# Designing a minibinder for a Streptomycetaceae alpha/beta fold hydrolase

The site on this Streptomycetaceae alpha/beta fold hydrolase mixes greasy side chains, backbone groups that need hydrogen-bond partners, and charged residues. A binder must cover the first without stranding the others.

Target sequence: MPALHHLLTSDADIAFWDEGEGDAVLLVHGSFGADWFAPLAGLLPGLRVVRTHRAGYGRSRDRSGRLSVTGHTRHLAEVLGAQGIGQAHVVGHSTGGTHALQLAAAHPGIVRSMVLVEAALP

Starting binder, 68 residues: MVIVAIDFPNSAKLYEILRKATEYFAKMKKREGYKQTEKEFEELLRKSKKFKKELEEKYGLKVFIVEV

Computed backbone of the complex, before any changes:
Amino acid sequence: MPALHHLLTSDADIAFWDEGEGDAVLLVHGSFGADWFAPLAGLLPGLRVVRTHRAGYGRSRDRSGRLSVTGHTRHLAEVLGAQGIGQAHVVGHSTGGTHALQLAAAHPGIVRSMVLVEAALP
Amino acid sequence: MVIVAIDFPNSAKLYEILRKATEYFAKMKKREGYKQTEKEFEELLRKSKKFKKELEEKYGLKVFIVEV
């Protein structure tokens, strides 16, 4: 059973799961279904799968009360850093795809590839 | 449903991830009663094709679009 982890940041308590070995994949949920990615995590054998609950969703808490898109994106980078992951593939759904794009833009080199599902595109 | 895949480095794992994600969200679409009007789908597809072209022209990135 994968263990639930928590990362306490300056402005949030971020719940995440980190399971498997190999190239890392980060799963970023959208505004609905914070756990929509949980079954997909089990369908990626041979990869190290990290999935989070964004601040204010599921088991994560938003301690600031007014997180921006930039704040949500920073939390993703912080989880990867805390887990020692320098590069990851990213799968983002809906608004999670927006955060995936911003992660690539704000942290050059951290994203190896992206799969954007129904994401709002610039 | 439109899925856009972007390969920043040359990555063999992208195709596996894309295939699994596509299969999963196709099933989620059916189970969740996910509804998208034809107009909404066509607009996102148009934006996705424009986005793909921009990434290819400006950055030389390999971009794939999958319709689900």

Computation, not measurement, supplies every structure here and every verdict on whether binding strengthens, weakens or holds. Each variant adds substitutions to the incumbent, the best binder so far, and is compared with it. They come in groups, so none can be judged alone.

## Phe8→Met, Leu18→Ser, Phe25→Leu

What happens with smaller side chains in the binder's first loop and helix?

Prediction: Affinity decreases. Phe8 lies against target Ala104 and Val111 through Met114, whereas methionine reaches only Arg112 and Ser113. Ser18 grazes target Val115, and Leu25 loses target Phe37 and His93. Thinner hydrophobic packing is the likely cost.

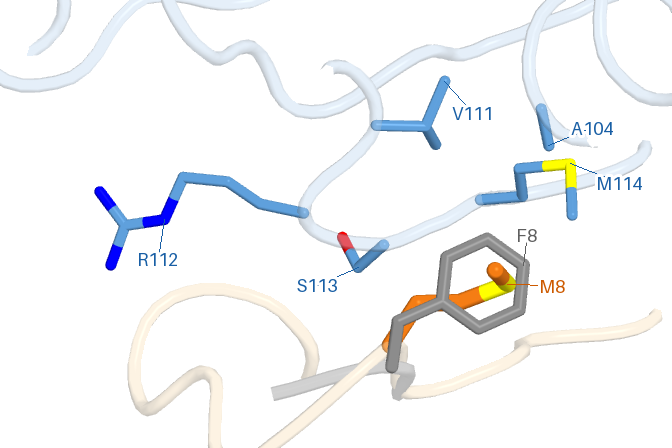
Phe8→Met beside target Ala104 and Val111 through Met114, with the old side chain gray, the new orange and the target blue. Only one of the repeated predictions is pictured each time, with dashes for its possible hydrogen bonds; the text goes by what most predictions agree on, which may be fewer bonds.

## Ile3→Val, Phe25→Trp, Lys47→His

How do a trimmed strand residue and new rings in the helices fare?

Prediction: Affinity decreases. Val3 still meets target Val117, Trp25 adds a hydrogen bond to target His93, and His47 bonds to the backbone of target Pro122. Binder Tyr34 loses its bond to target Glu118, but the contacts offer no clear explanation.

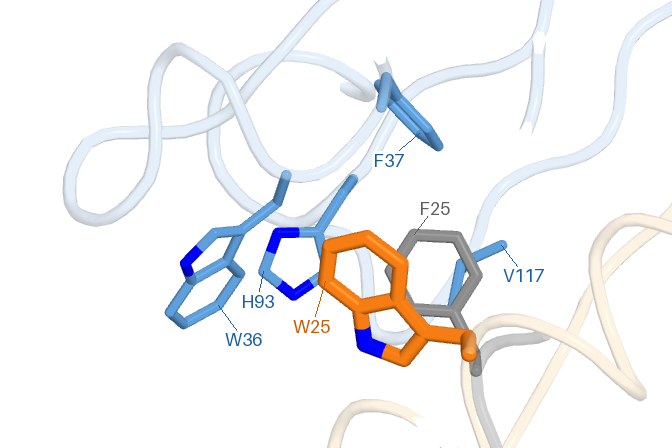
Phe25→Trp among target Trp36, Phe37, His93 and Val117.

## Phe8→Leu, Ile17→Lys, Leu18→Tyr

What if the loop turns aliphatic and the first helix more polar?

Prediction: Affinity decreases sharply. Leu8 loses target Ala104, Met114 and the backbone bond to Arg112. Ile17 nestles against target Val25, Leu47 and His89, but lysine retains only Leu47; its charge probably suits this greasy patch poorly. Tyr18 stays on target Val115.

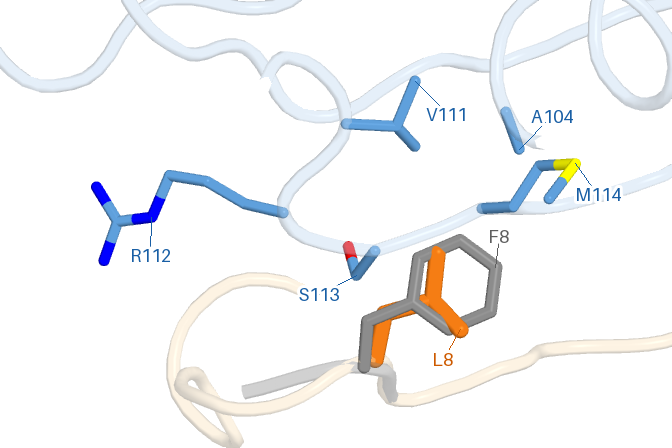
Phe8→Leu beside target Ala104 and Val111 through Met114.

## Met1→Lys, Ile6→Gln, Met28→Val

What follows from a more polar strand and a branched helix residue?

Prediction: Affinity decreases greatly, and the binder cannot be placed reliably. In the incumbent, these positions touch target Glu118, Met114 and Trp36, respectively. Glutamine may be a poor partner for the nonpolar Met114.

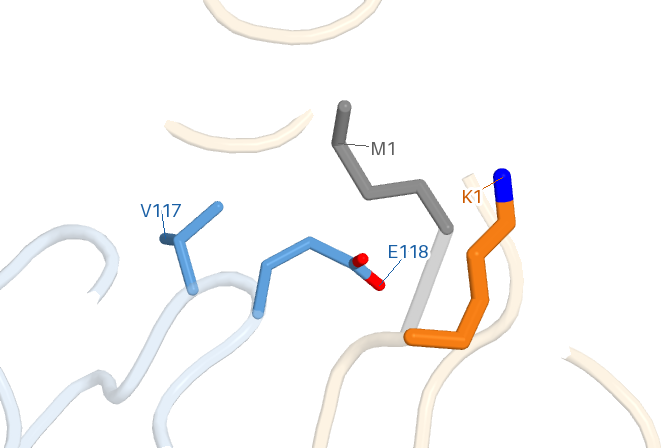
Met1→Lys near target Val117 and Glu118, with the variant overlaid on the earlier pose.

## Pro9→Glu, Leu14→Tyr

How does an acid in the loop do alongside an aromatic helix residue?

Prediction: Affinity increases, and this variant becomes the incumbent. Proline merely rests against target Arg112, while glutamate adds a salt bridge to it and a hydrogen bond to target Gln87. Tyr14 touches target Ser113 as leucine does. Charge pairing plausibly contributes.

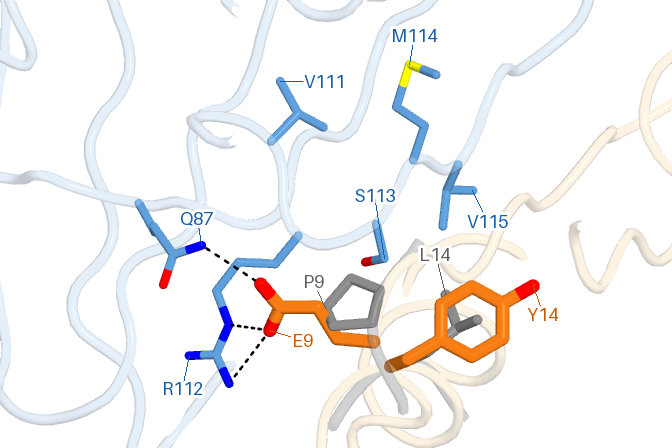
Pro9→Glu and Leu14→Tyr near target Gln87, Arg112 and Ser113.

## Val2→Glu, Ile3→Ala, Ser48→Ala

What do an acid and an alanine in the strand, plus a helix alanine, bring?

Prediction: A large decrease in affinity, with no dependable binding arrangement. Val2 pairs with the backbone of target Glu118, so an acid here may be repelled. Alanine also offers target Val117 less surface than Ile3 does.

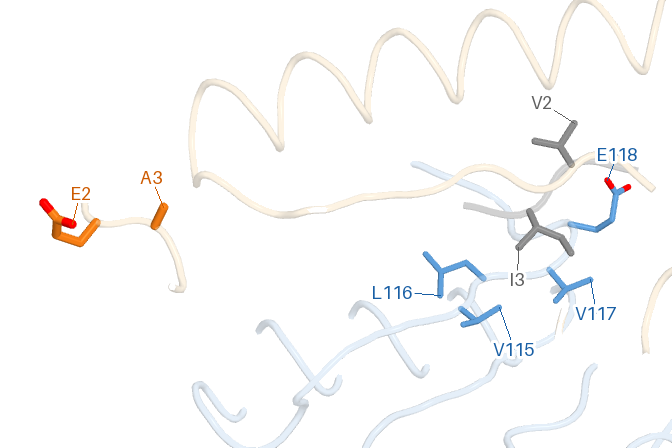
Val2→Glu and Ile3→Ala along target Val115 through Glu118, with the variant overlaid on the earlier pose.

## Val2→Tyr, Asp7→Ser, Phe51→Tyr

What is the effect of hydroxyl groups in the strand and second helix?

Prediction: Affinity decreases. Tyr2 preserves the bonds to target Glu118, and position 7 remains peripheral. Phe51 contacts target Leu101, Leu121 and Pro122, but tyrosine here keeps only Leu121. Binder Glu9 also loses target Gln87, so the cause is uncertain.

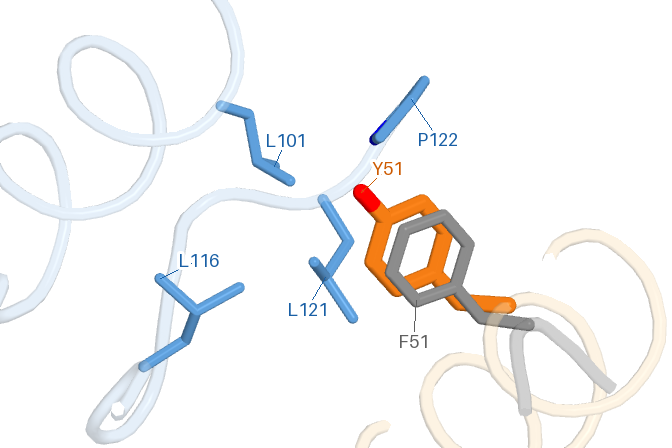
Phe51→Tyr near target Leu101, Leu121 and Pro122.

## Val4→Ile, Phe8→Ile, Tyr24→Glu

How do isoleucines in the strand and loop combine with a helix acid?

Prediction: Affinity decreases. Ile4 gains target Leu121, but Ile8 gives up target Ser113 and Met114. Glu24 loses tyrosine's packing on target Trp36 and Pro39 and its bond to the Trp36 backbone. The missing rings probably outweigh the gain.

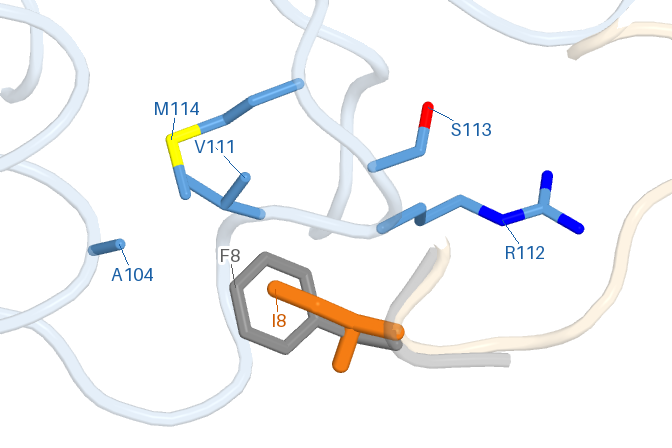
Phe8→Ile beside target Ala104 and Val111 through Met114.

## Met28→Ser, Tyr34→Leu, Lys47→Met

What happens when both helices and their connecting loop change?

Prediction: Affinity decreases steeply. Ser28 leaves target Trp36, and Leu34 cannot make tyrosine's hydrogen bond to target Glu118. Met47 meets target Val69, while binder Gln36 and Leu44 also leave Glu118, suggesting that this part of the binder shifts.

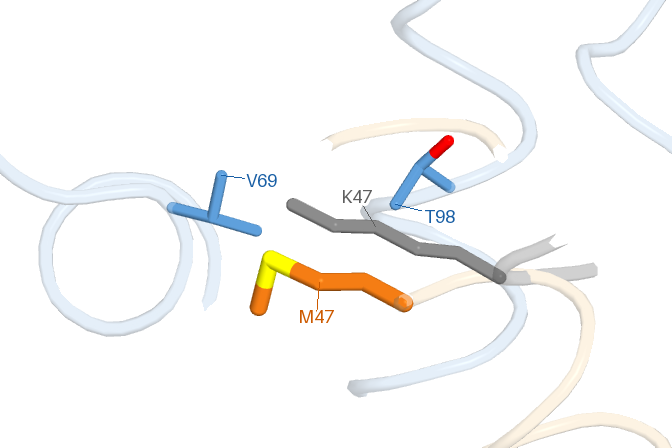
Lys47→Met near target Val69 and Thr98, with the old binder overlaid on the new pose.

## Val2→Asp, Tyr14→Lys, Met28→Ala

What comes of new charges and a shortened helix residue?

Prediction: Affinity decreases greatly, leaving the binder's position uncertain. The substitutions again put an acid beside target Glu118 and remove side chains that lie on target Ser113 and Trp36. Repulsion and lost packing could both matter.

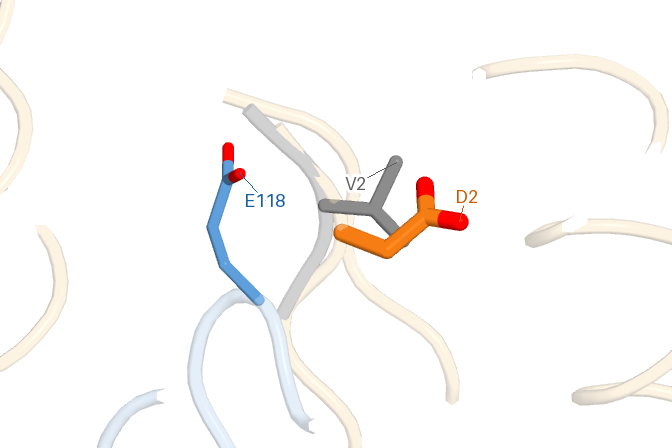
Val2→Asp beside target Glu118.

## Glu9→Met, Lys20→Ala, Phe51→Tyr

What if two charges go and the second helix gains a hydroxyl?

Prediction: Affinity is essentially unchanged, and the incumbent stays. Met9 trades the salt bridge for a backbone bond to target Arg112 and packing on Gln87 and Gly109, which may compensate. Ala20 only brushes target Leu44. Tyr51 now keeps all of phenylalanine's partners, so its hydroxyl can be accommodated.

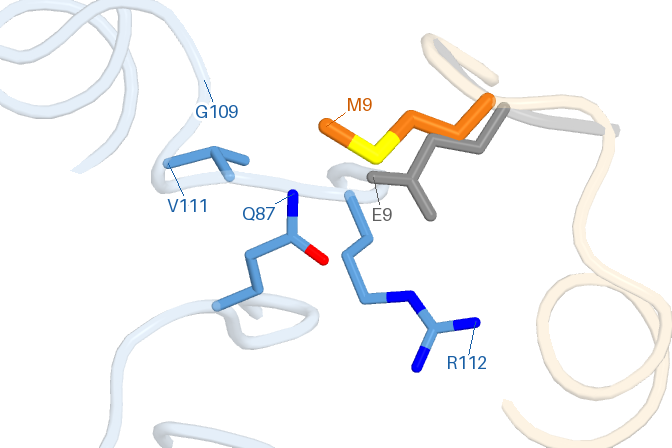
Glu9→Met among target Gln87, Gly109, Val111 and Arg112.

## Ile3→Pro, Ile6→Met, Lys20→Arg

How does the binder respond to replacing strand isoleucines and a helix lysine?

Prediction: Affinity decreases sharply, and no trustworthy complex emerges. The original residues contact target Val117, Met114 and Leu44, respectively. Proline lacks a backbone NH and may distort the strand that pairs with the target.

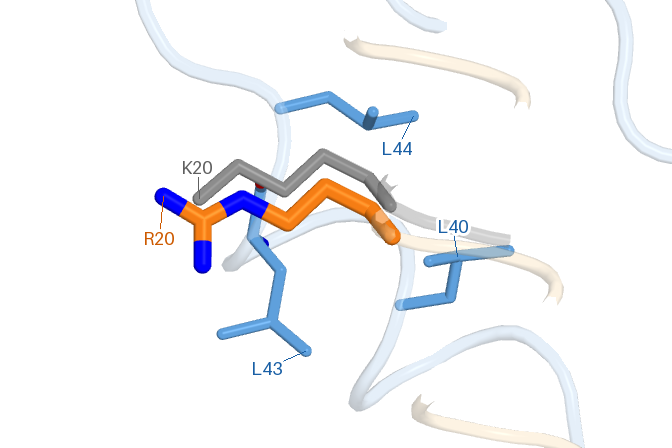
Lys20→Arg near target Leu40, Leu43 and Leu44.

## Val4→Ala, Ile6→Ala, Ile17→Leu

What do strand alanines and an isomer swap in the helix do?

Prediction: Affinity decreases greatly, again without a reliable placement. Val4 and Ile6 make backbone bonds to target Leu116 and Met114, and alanine's weaker strand preference may undermine them. Whether leucine could fill Ile17's place on target Val25 remains unknown.

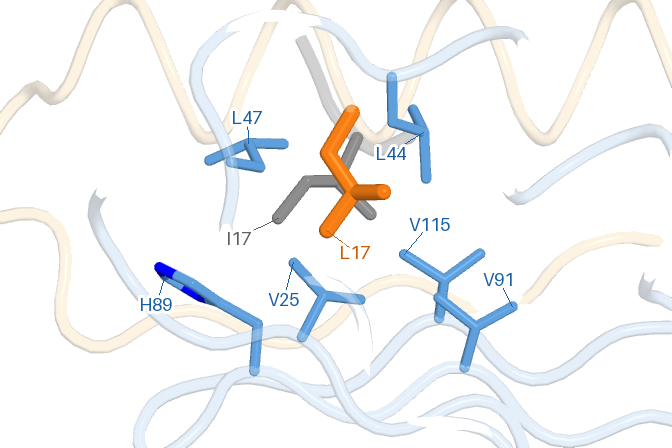
Ile17→Leu among target Val25, Leu47 and His89.

## Val4→Tyr, Phe25→Trp, Phe51→Trp

How do larger aromatics in the strand and both helices perform?

Prediction: A large decrease in affinity. Tyr4 adds packing on target Leu116 and Leu121, and Trp25 adds target Trp36. Trp51 bonds to the backbone of target Pro122 but loses Leu101. The contacts do not explain the drop, though crowding is possible.

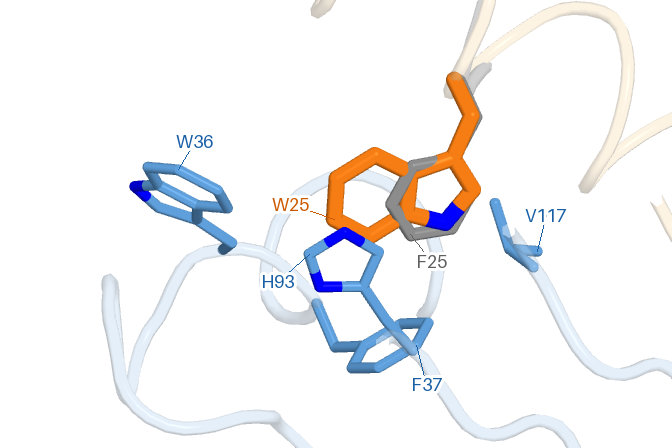
Phe25→Trp among target Trp36, Phe37, His93 and Val117.

## Glu16→Asp, Met28→Arg, Glu32→Ser

What does rearranging charge along the first helix do?

Prediction: Affinity increases, so these substitutions join the incumbent. Arg28 lies on target Trp36 as methionine does, and its cation could favor the aromatic ring. Asp16 and Ser32 make no lasting target contact, and hydrogen bonds to target Gln87 and Glu118 disappear, so the gain has no obvious source.

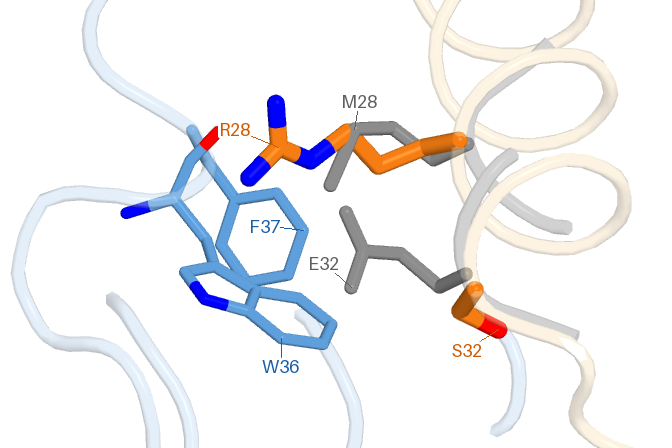
Met28→Arg and Glu32→Ser near target Trp36 and Phe37.

## Phe8→Ile, Lys13→Glu, Arg28→Ala

What happens when a loop charge reverses and two large side chains shrink?

Prediction: Affinity decreases. Glu13 turns a like-charge encounter with target Arg112 into a salt bridge, but approaches the acidic target Asp23. Ile8 again loses target Ser113 and Met114, and Ala28 still touches target Trp36. Smaller packing surfaces may be responsible.

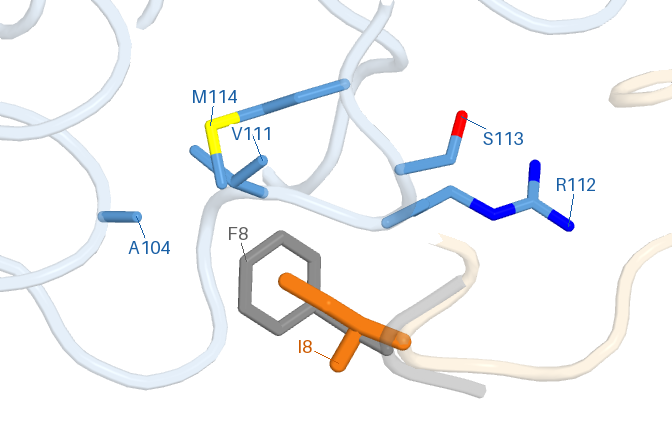
Phe8→Ile beside target Ala104 and Val111 through Met114.

## Tyr24→Asn, Phe25→Met, Phe51→Tyr

What results from replacing the helices' aromatic residues at these positions?

Prediction: Affinity decreases steeply. Asn24 loses steady contact with the target, including the Trp36 backbone bond. Met25 moves from target His93 and Val117 toward Trp36 and Leu40. Tyr51 keeps its partners, which points toward the first helix as the cause.

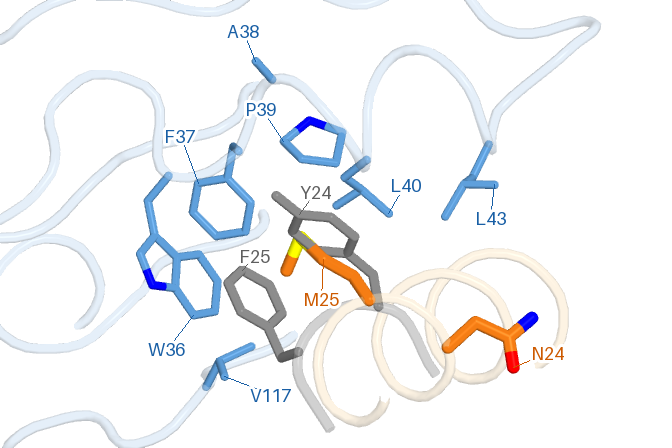
Tyr24→Asn and Phe25→Met near target Trp36, Phe37, Pro39, Leu40 and Val117.

## Val4→Ile, Glu9→Asp, Lys29→Asn

How do modest changes to the strand, loop and first helix combine?

Prediction: Affinity increases, giving a new incumbent. Ile4 keeps its backbone bond and adds packing on target Leu116 and Leu121. Asp9 retains the salt bridge to target Arg112 and gains a backbone bond, while binder Lys13 pairs with target Asp23. Asn29 makes no persistent target contact. Ile4 may help here because the aromatics removed in its earlier variant remain.

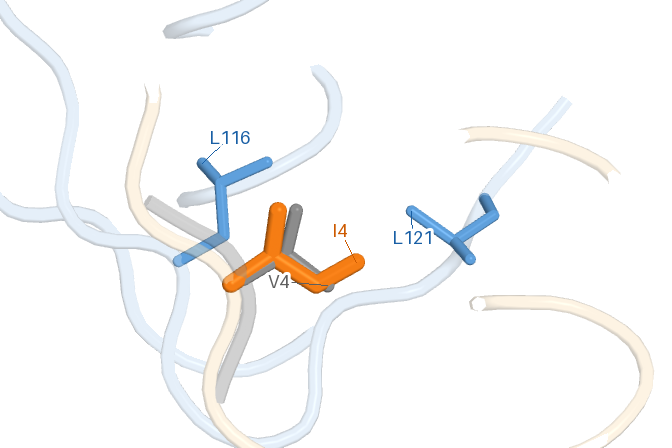
Val4→Ile against target Leu116 and Leu121.

## The resulting binder

This last variant is the best overall, with a confidently modelled interface and much higher predicted affinity than the start. It carries Val4→Ile, Pro9→Asp, Leu14→Tyr, Glu16→Asp, Met28→Arg, Lys29→Asn and Glu32→Ser.

Final sequence: MVIIAIDFDNSAKYYDILRKATEYFAKRNKRSGYKQTEKEFEELLRKSKKFKKELEEKYGLKVFIVEV

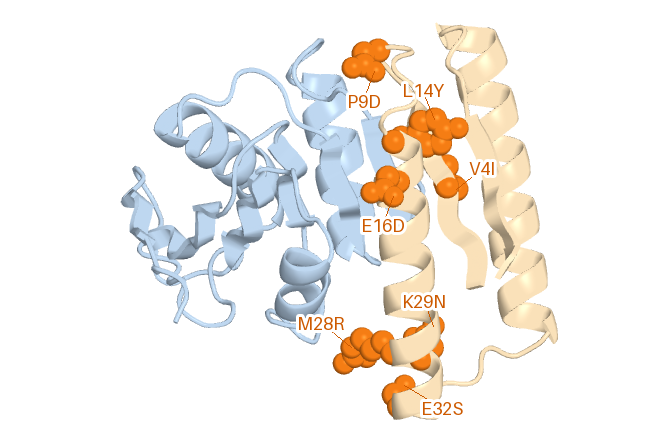
The final complex, with the target pale blue, the binder pale orange and side chains that differ from the start as orange spheres.

## What this target wants

The predictions favor a binder strand whose backbone pairs with target Arg112, Met114, Leu116 and Glu118, with branched hydrophobic side chains at binder positions 2, 3, 4 and 6. They also favor Phe8 beside target Val111 through Met114, Ile17 on Val25 and Leu47, Tyr24 near Trp36, and Phe25 on Phe37, His93 and Val117. Binder position 51 suits phenylalanine, and sometimes tyrosine, against target Leu101, Leu121 and Pro122.

Around this core, they favor an acid at binder position 9 facing target Arg112, though methionine appears tolerable, and a long side chain at 28 over target Trp36.

They argue against acids at binder position 2, proline or alanine in the paired strand, lysine at 17, nonaromatic residues at 8, 24 or 25, and tryptophan at 25 or 51, although each was tested only alongside other substitutions.